Interviewer: The target is an ASCH domain-containing protein from Microterricola: MSFPTVDGLRTMELGHPGSSRTFLNDCVLNGTKRATAGLLSEYVDEGEPWEHVGERMVLVDDDTQPLGTIEITRVEETTFAEVTWEFAAAEGEGYADLAEWRSTHVEFWARSGDTVTDDTPVLCIYFDLISRGGVLHPAG

The starting nanobody, numbered sequentially, is: EVQLVESGGGLVQAGGSLGLSCSASGLISRFNIMGWYRQAPGKQREFVARISRIRRTKYADTVKGRFTISRDNAKNTVYLQMNSLKPEDTAVYYCSSGKRWSGPYWGQGTLVTVSS

In silico complex, binder last:
């Protein structure tokens, strides 16, 4: 068992399992959440390449049920201090300002044992929902 | 569904050793980073150790040199070897798994008691 994919596509697994994930998934499915952020160190530790523009991924729930297919539209490397309000707003999670985005993400990453500073590299991923329900097969 | 099942907890005297294991089942992509956290009575859950699928490791400063994390990817199992145990190591130890953008899945925990 060596495939970290659903029907050949990488998965999008958001937030904490349970009601938080359900909320974030609903935000993706209703079109208000169009971005997410990861630490570059997470990609290195996972041994996974960055997402790329045009890549499709499967949004899943806690039971690995496919909820929809998203397509990556922008990939931007930045630092924690330089994350923009444009990005924070695109996350669609109702942040009042960048300070709230920053404090929320410091706490989120600390729960995984990661300490972030102003210079910590962050990968900002933008995407669009392209179908709801099961996996949308690639064209060809 | 993702399931994490810890085992190996118990009572041990200070200076002793104990090995914990955590068996994971479910979608393999959720096991990219596995780790151990612990929670003592009246305290917040704290990071102990983690290991990535490619075996990159990180340890809390309080356990460096005494604890060793390892994994068997074929068995989806992570191990925590705890040596030179101290009463301060007494806690419920929780297995975790996660990946980027995701908060961790948690096991039910296994109790480790270190007596003086």
């Amino acid at each position: 068992m060596s495939f970290p994919t659903v029907d050949g596509l990488r998965t999008m697994e958001l937030g904490h399992p349970g009601s938080s994930r359900t909320f974030l998934n609903d935000c993706v499915l209703n079109g208000t959440k169009r971005a997410t952020a990861g630490l570059l160190s997470e990609y290195v530790d996972e041994g996974e390449p960055w997402e790329h523009v045009g890549e499709r991924m499967v949004l899943v729930d806690d039971d690995t049920q496919p909820l929809g297919t998203i397509e990556i539209t922008r990939v931007e490397e930045t630092t924690f201090a330089e994350v923009t309000w444009e990005f924070a707003a695109a996350e669609g999670e109702g942040y009042a300002d960048l300070a709230e985005w920053r404090s929320t993400h410091v706490e989120f990453w600390a729960r995984s044992g990661d300490t972030v500073t102003d210079d910590t590299p962050v990968l900002c991923i933008y995407f669009d929902l392209i179908s709801r329900g099961g996996v949308l097969h690639p064209a060809g | 569904e993702v399931q994490l099942v810890e085992s190996g907890g118990g009572l041990v005297q200070a200076g002793g050793s104990l090995g914990l294991s955590c068996s994971a089942s479910g979608l393999i992509s959720r096991f990219n980073i596995m780790g151990w956290y612990r929670q003592a009575p009246g305290k917040q859950r704290e990071f102990v150790a983690r290991i990535s699928r490619i075996r990159r490791t990180k340890y809390a400063d309080t356990v460096k040199g005494r604890f060793t994390i390892s994994r068997d990817n074929a068995k989806n199992t992570v191990y925590l070897q705890m040596n030179s145990l101290k009463p301060e190591d007494t806690a419920v130890y929780y297995c975790s798994s996660g990946k980027r953008w995701s908060g961790p899945y948690w096991g039910q925990g296994t109790l480790v008691t270190v007596s003086s």

Designer: Every structure and outcome here is computed rather than measured, with effects judged by scoring a predicted interface.

Interviewer: What happens when the binder's Ser102, in CDR3, changes to Asn?

Designer: The modelled interface deteriorates sharply. Serine rests against target Glu13 and hydrogen-bonds to target Arg21, whereas the variant cannot be placed reliably. Perhaps there is little room for a larger side chain. The starting design remains the parent.

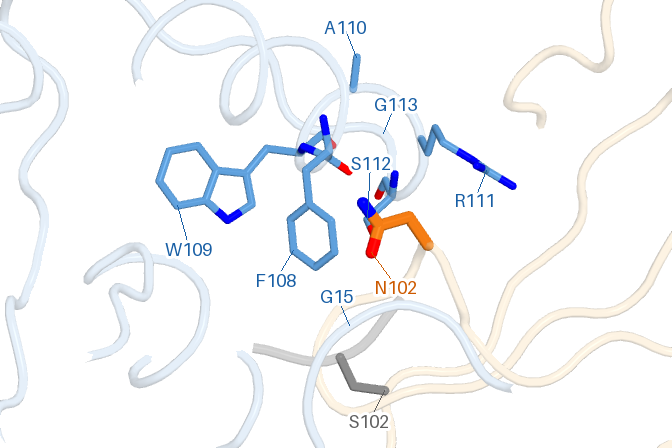
Ser102 to Asn, overlaid on the parent's pose, with the old side chain gray, the new one orange, and target residues including Gly15 and Phe108 blue. Dashes in these pictures mark polar contacts in a single prediction; the discussion ignores those that don't recur across predictions.

Interviewer: What about Phe31 to Leu and Met34 to Leu in CDR1, with Lys99 to Arg in CDR3?

Designer: That is a predicted gain, and it becomes the parent. Arg99 keeps lysine's hydrogen bonds to target Thr11 and adds a salt bridge to target Glu13, plausibly through its longer reach. Neither CDR1 position touches the target consistently, before or after, but this round cannot separate the three changes.

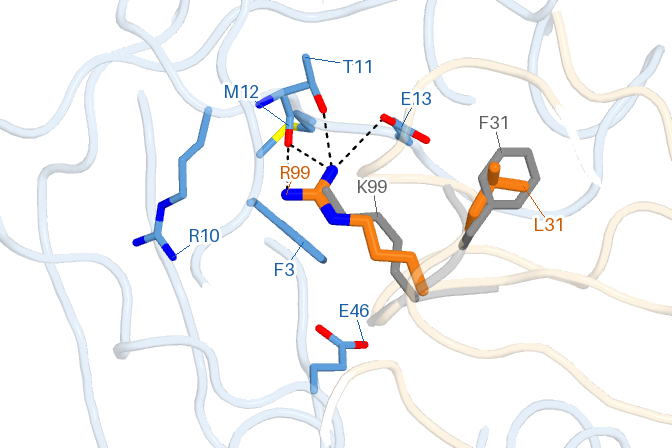
Lys99 to Arg and Phe31 to Leu, with target Phe3, Thr11 and Glu13.

Interviewer: And Gly98 to Arg with Arg99 to Gly, both in CDR3?

Designer: The result is far inferior by the score. Arg98 makes new salt bridges to target Glu42 and Asp114, but Gly99 gives up target Thr11 and Glu13. Apparently a neighboring arginine cannot stand in for Arg99.

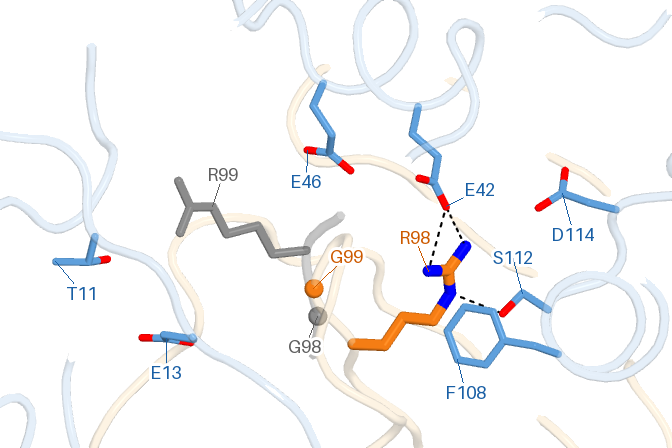
Arg99 to Gly and Gly98 to Arg, with target Thr11, Glu13, Glu42 and Asp114.

Interviewer: How do Ser29 to Tyr, Arg56 to His and Gly103 to Pro fare, one in each CDR?

Designer: They bring a predicted loss. Tyr29 trades a hydrogen bond with target Glu13 for one with Thr64, and His56 only grazes target Val44 and Asp45, where arginine packed. Proline has no amide hydrogen, which may explain why the backbone bond from position 103 to target Gly15 disappears. Any of these could contribute.

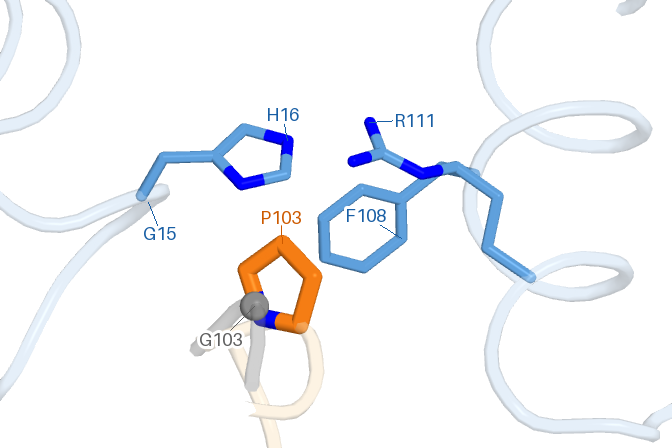
Gly103 to Pro, with target Gly15, His16 and Phe108.

Interviewer: What does Leu27 to Ile do in CDR1?

Designer: The score is essentially unchanged, so leucine stays. Isoleucine sits more firmly against target Thr64, which leucine only brushes, to no evident benefit.

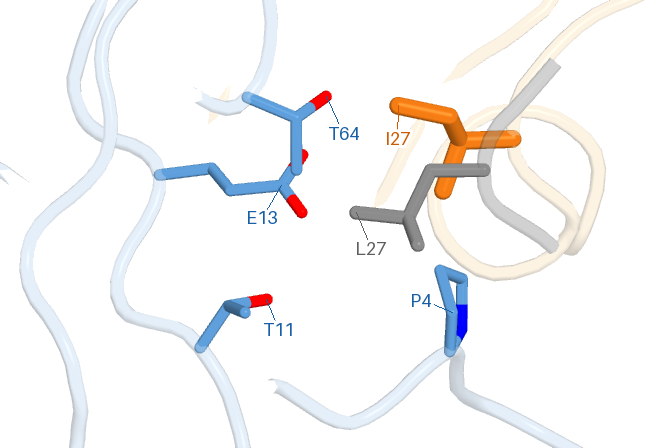
Leu27 to Ile, with target Glu13 and Thr64.

Interviewer: And Arg99 to Asn by itself?

Designer: The modelled interface deteriorates. The shorter, neutral asparagine lies against target Phe3 and drops the bonds to Thr11 and Glu13, while binder Trp101 loses its backbone bond to target Gly15. Length and positive charge both seem useful here.

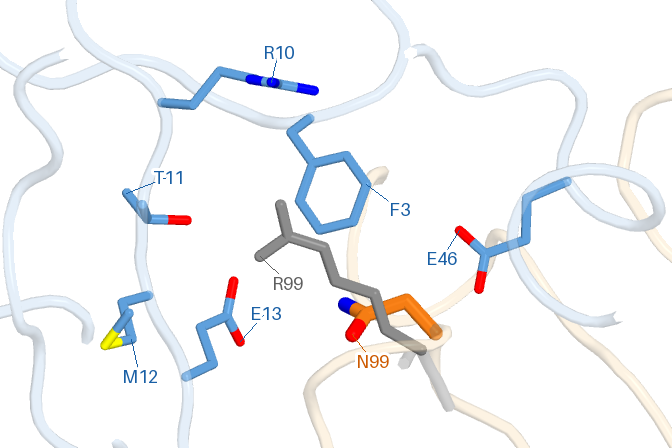
Arg99 to Asn, with target Phe3, Thr11 and Glu13.

Interviewer: What comes of Arg53 to Phe in CDR2, with Arg100 to Glu in CDR3?

Designer: A large predicted loss, with no dependable placement of the binder. In the parent, Arg53 hardly reaches the target, while Arg100 forms salt bridges with target Glu46 and Glu51. A glutamate there would probably be repelled, though its effect is not isolated.

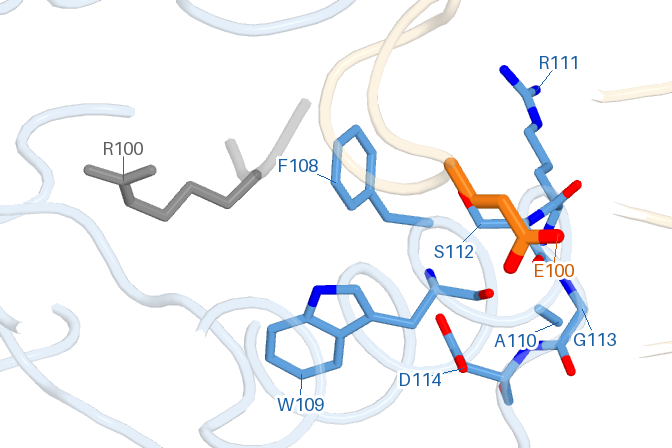
Arg100 to Glu, overlaid on the parent's pose, with target Phe108, Arg111 and Asp114.

Interviewer: How about Ile28 to Phe in CDR1, with Arg99 to Pro and Tyr105 to Phe in CDR3?

Designer: By the score it is far inferior, and its position on the target is uncertain. Ile28 had packed against target Pro4. Proline removes the charge that paired with target Glu13, and Phe105 lacks the hydroxyl that presumably bonded to target Arg21. The blame cannot be apportioned.

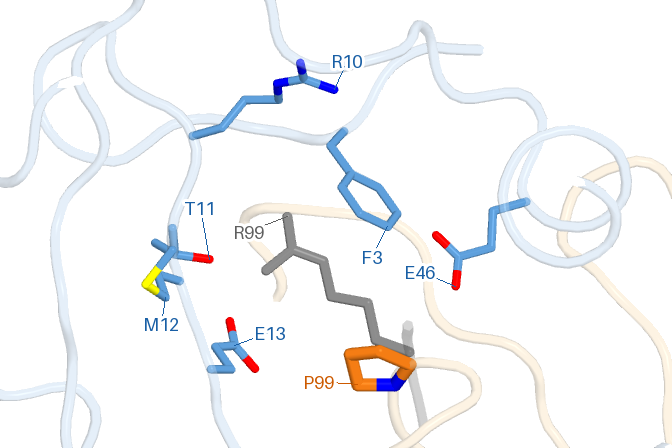
Arg99 to Pro, overlaid on the parent's pose, with target Thr11 and Glu13.

Interviewer: What about Gly98 to Arg with Pro104 to Phe, also in CDR3?

Designer: The modelled interface improves, and both changes carry forward. Arg98 pairs with target Glu42, where glycine made no lasting contact. Proline only skimmed the target, but Phe104 packs against its His16, Arg111 and Ser112 and bonds to His16 through the backbone. Binder Arg30 sheds some contacts. Neither change earns sole credit, but the result suggests that the earlier loss with Arg98 came from removing Arg99.

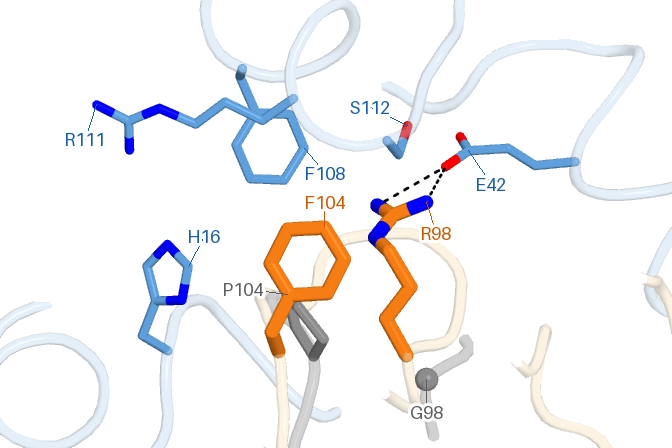
Pro104 to Phe and Gly98 to Arg, with target His16, Glu42, Arg111 and Ser112.

Interviewer: And Arg56 to Pro in CDR2?

Designer: That is inferior by the score. Position 56 loses its salt bridge to target Asp45, and binder Arg53 loses a hydrogen bond to target Glu46. Binder Arg55 picks up Asp45, seemingly without making up the difference.

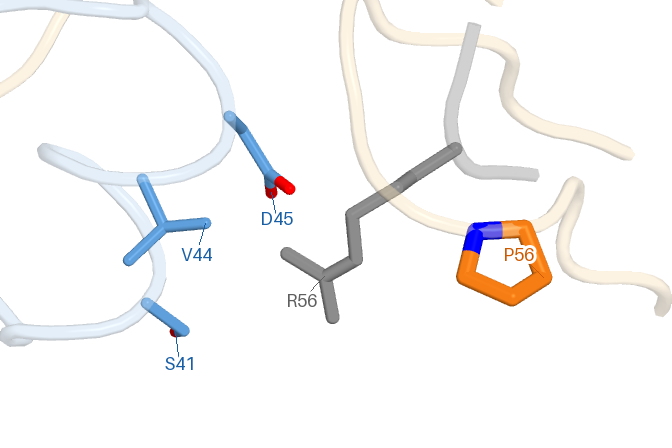
Arg56 to Pro, with target Val44 and Asp45.

Interviewer: What happens with Arg50 to Ser in CDR2, plus Arg100 to Glu?

Designer: The modelled interface deteriorates badly, and no convincing arrangement emerges. The changes remove Arg50's salt bridge to target Asp114 and Arg100's to target Glu46 and Glu51, probably spoiling the charge match with this acidic surface.

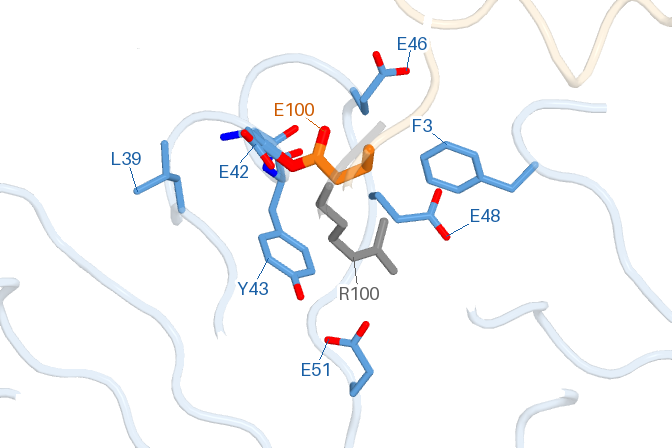
Arg100 to Glu, with target Glu42, Glu46, Glu48 and Glu51.

Interviewer: And a round combining Arg98 to Gly, Arg100 to Glu and Ser102 to Arg?

Designer: The predicted loss is large, again without a trustworthy pose. The arginines that paired with target Glu42, Glu46 and Glu51 are gone. A new one where serine met target Glu13 does not rescue the design, and it may be too bulky.

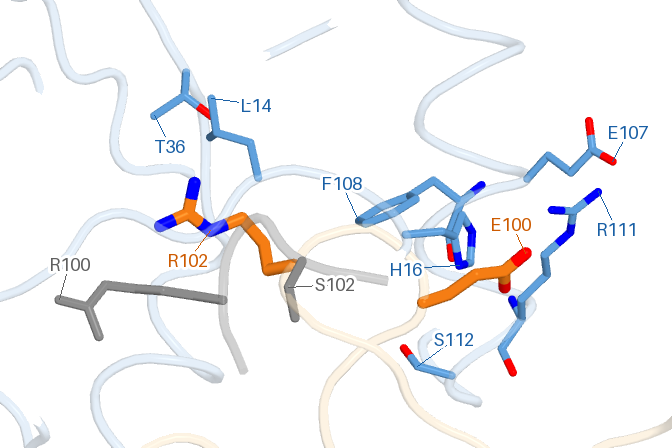
Arg100 to Glu and Ser102 to Arg, overlaid on the parent's pose, with target Leu14, His16 and Phe108.

Interviewer: How do Arg100 to Lys and Phe104 to Asn compare with the parent?

Designer: Together they are inferior by the score. Lysine pairs with target Glu48 and Glu51 but lets go of Glu46. Asn104 loses the ring's packing against the target, and binder Arg99 loses its bridge to target Glu13. Charge alone may not suffice at 100, though the missing ring could equally be responsible.

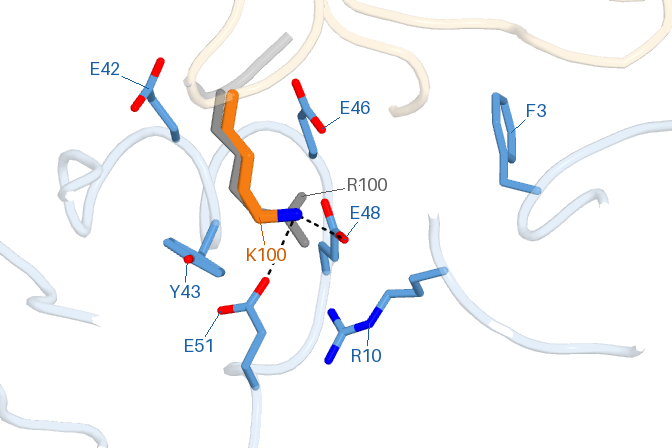
Arg100 to Lys, with target Glu46, Glu48 and Glu51.

Interviewer: What does Tyr105 to Gly do?

Designer: It causes a large predicted loss. Tyrosine lies against target Pro17 and hydrogen-bonds to target Arg21, while glycine scarcely reaches Pro17. Binder Phe104 also loses its bond to target His16, so the tyrosine may help steady the loop.

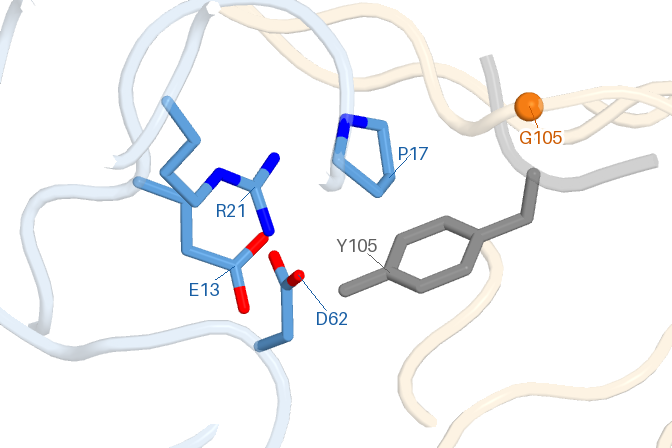
Tyr105 to Gly, with target Pro17 and Arg21.

Interviewer: And Gly103 to Lys?

Designer: The modelled interface deteriorates steeply. The backbone bond to target Gly15 survives and lysine adds packing, but its charge sits near target Arg111, and binder Phe104 loses its bond to target His16. Repulsion may contribute, and the earlier proline round also fits a site that prefers tiny, flexible glycine.

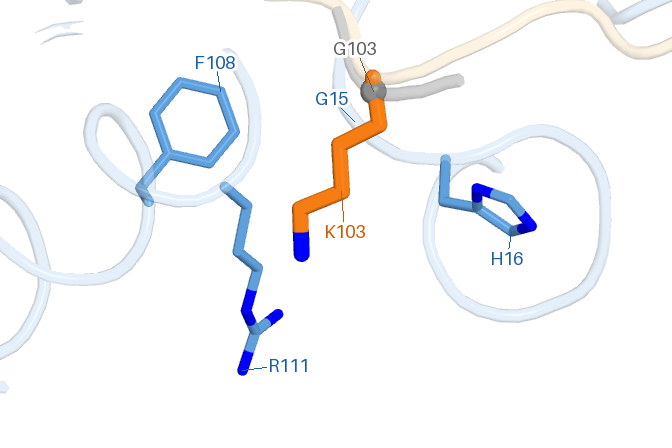
Gly103 to Lys, with target Gly15, His16, Phe108 and Arg111.

Interviewer: What about Ile33 to Thr in CDR1?

Designer: It is superior by the score and is kept. Isoleucine packed against target Asp45, whereas threonine only brushes target Glu46, and binder Ser52 gains a hydrogen bond to the Asp45 backbone. A smaller, polar residue may suit this acidic helix, though the contacts explain the gain only partly.

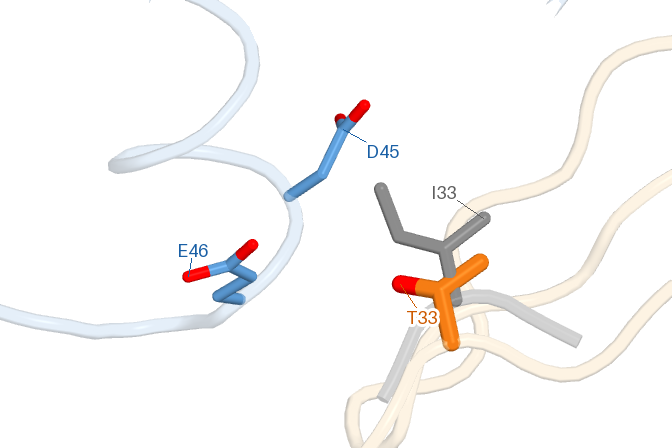
Ile33 to Thr, with target Asp45 and Glu46.

Interviewer: Which design is best overall?

Designer: The one carrying Leu31, Thr33, Leu34, Arg98, Arg99 and Phe104. It is far superior to the start by the score, with a confidently predicted interface: EVQLVESGGGLVQAGGSLGLSCSASGLISRLNTLGWYRQAPGKQREFVARISRIRRTKYADTVKGRFTISRDNAKNTVYLQMNSLKPEDTAVYYCSSRRRWSGFYWGQGTLVTVSS

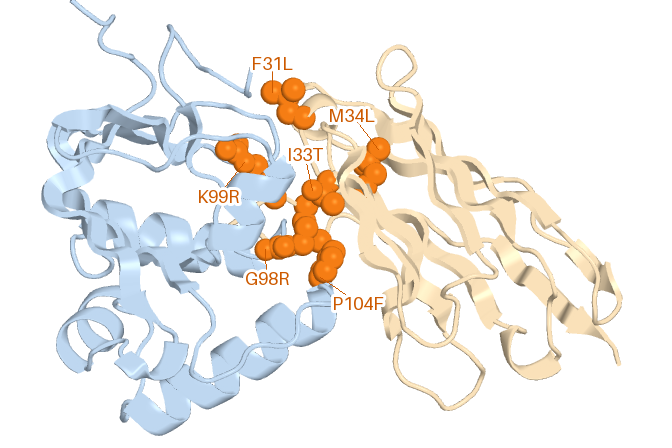
The final complex, with the target pale blue, the binder pale orange, and side chains that differ from the start as orange spheres.

Interviewer: So what does this target want from a binder?

Designer: The predictions favor arginines facing its acidic residues: binder Arg99 at target Glu13, Arg100 among target Glu46, Glu48 and Glu51, and Arg98 at target Glu42. In CDR2, Arg50 and Arg56 meet target Asp45, with Arg50 also reaching Asp114. Nearby, threonine is preferred to isoleucine at binder position 33.

They also favor aromatic rings flanking small residues in CDR3. Binder Trp101, never varied, packs against target Met12 and Met57, Phe104 against target His16, and Tyr105 against target Pro17. Between them, Ser102 and Gly103 appear best left small, with Gly103 bonding to the backbone of target Gly15.

The predictions argue against enlarging binder positions 102 or 103, stripping the side chain from 105, shortening 99, or putting proline at 56. Glutamate at 100 also looks best avoided: although it is never tried alone, every variant carrying it shows a large predicted loss.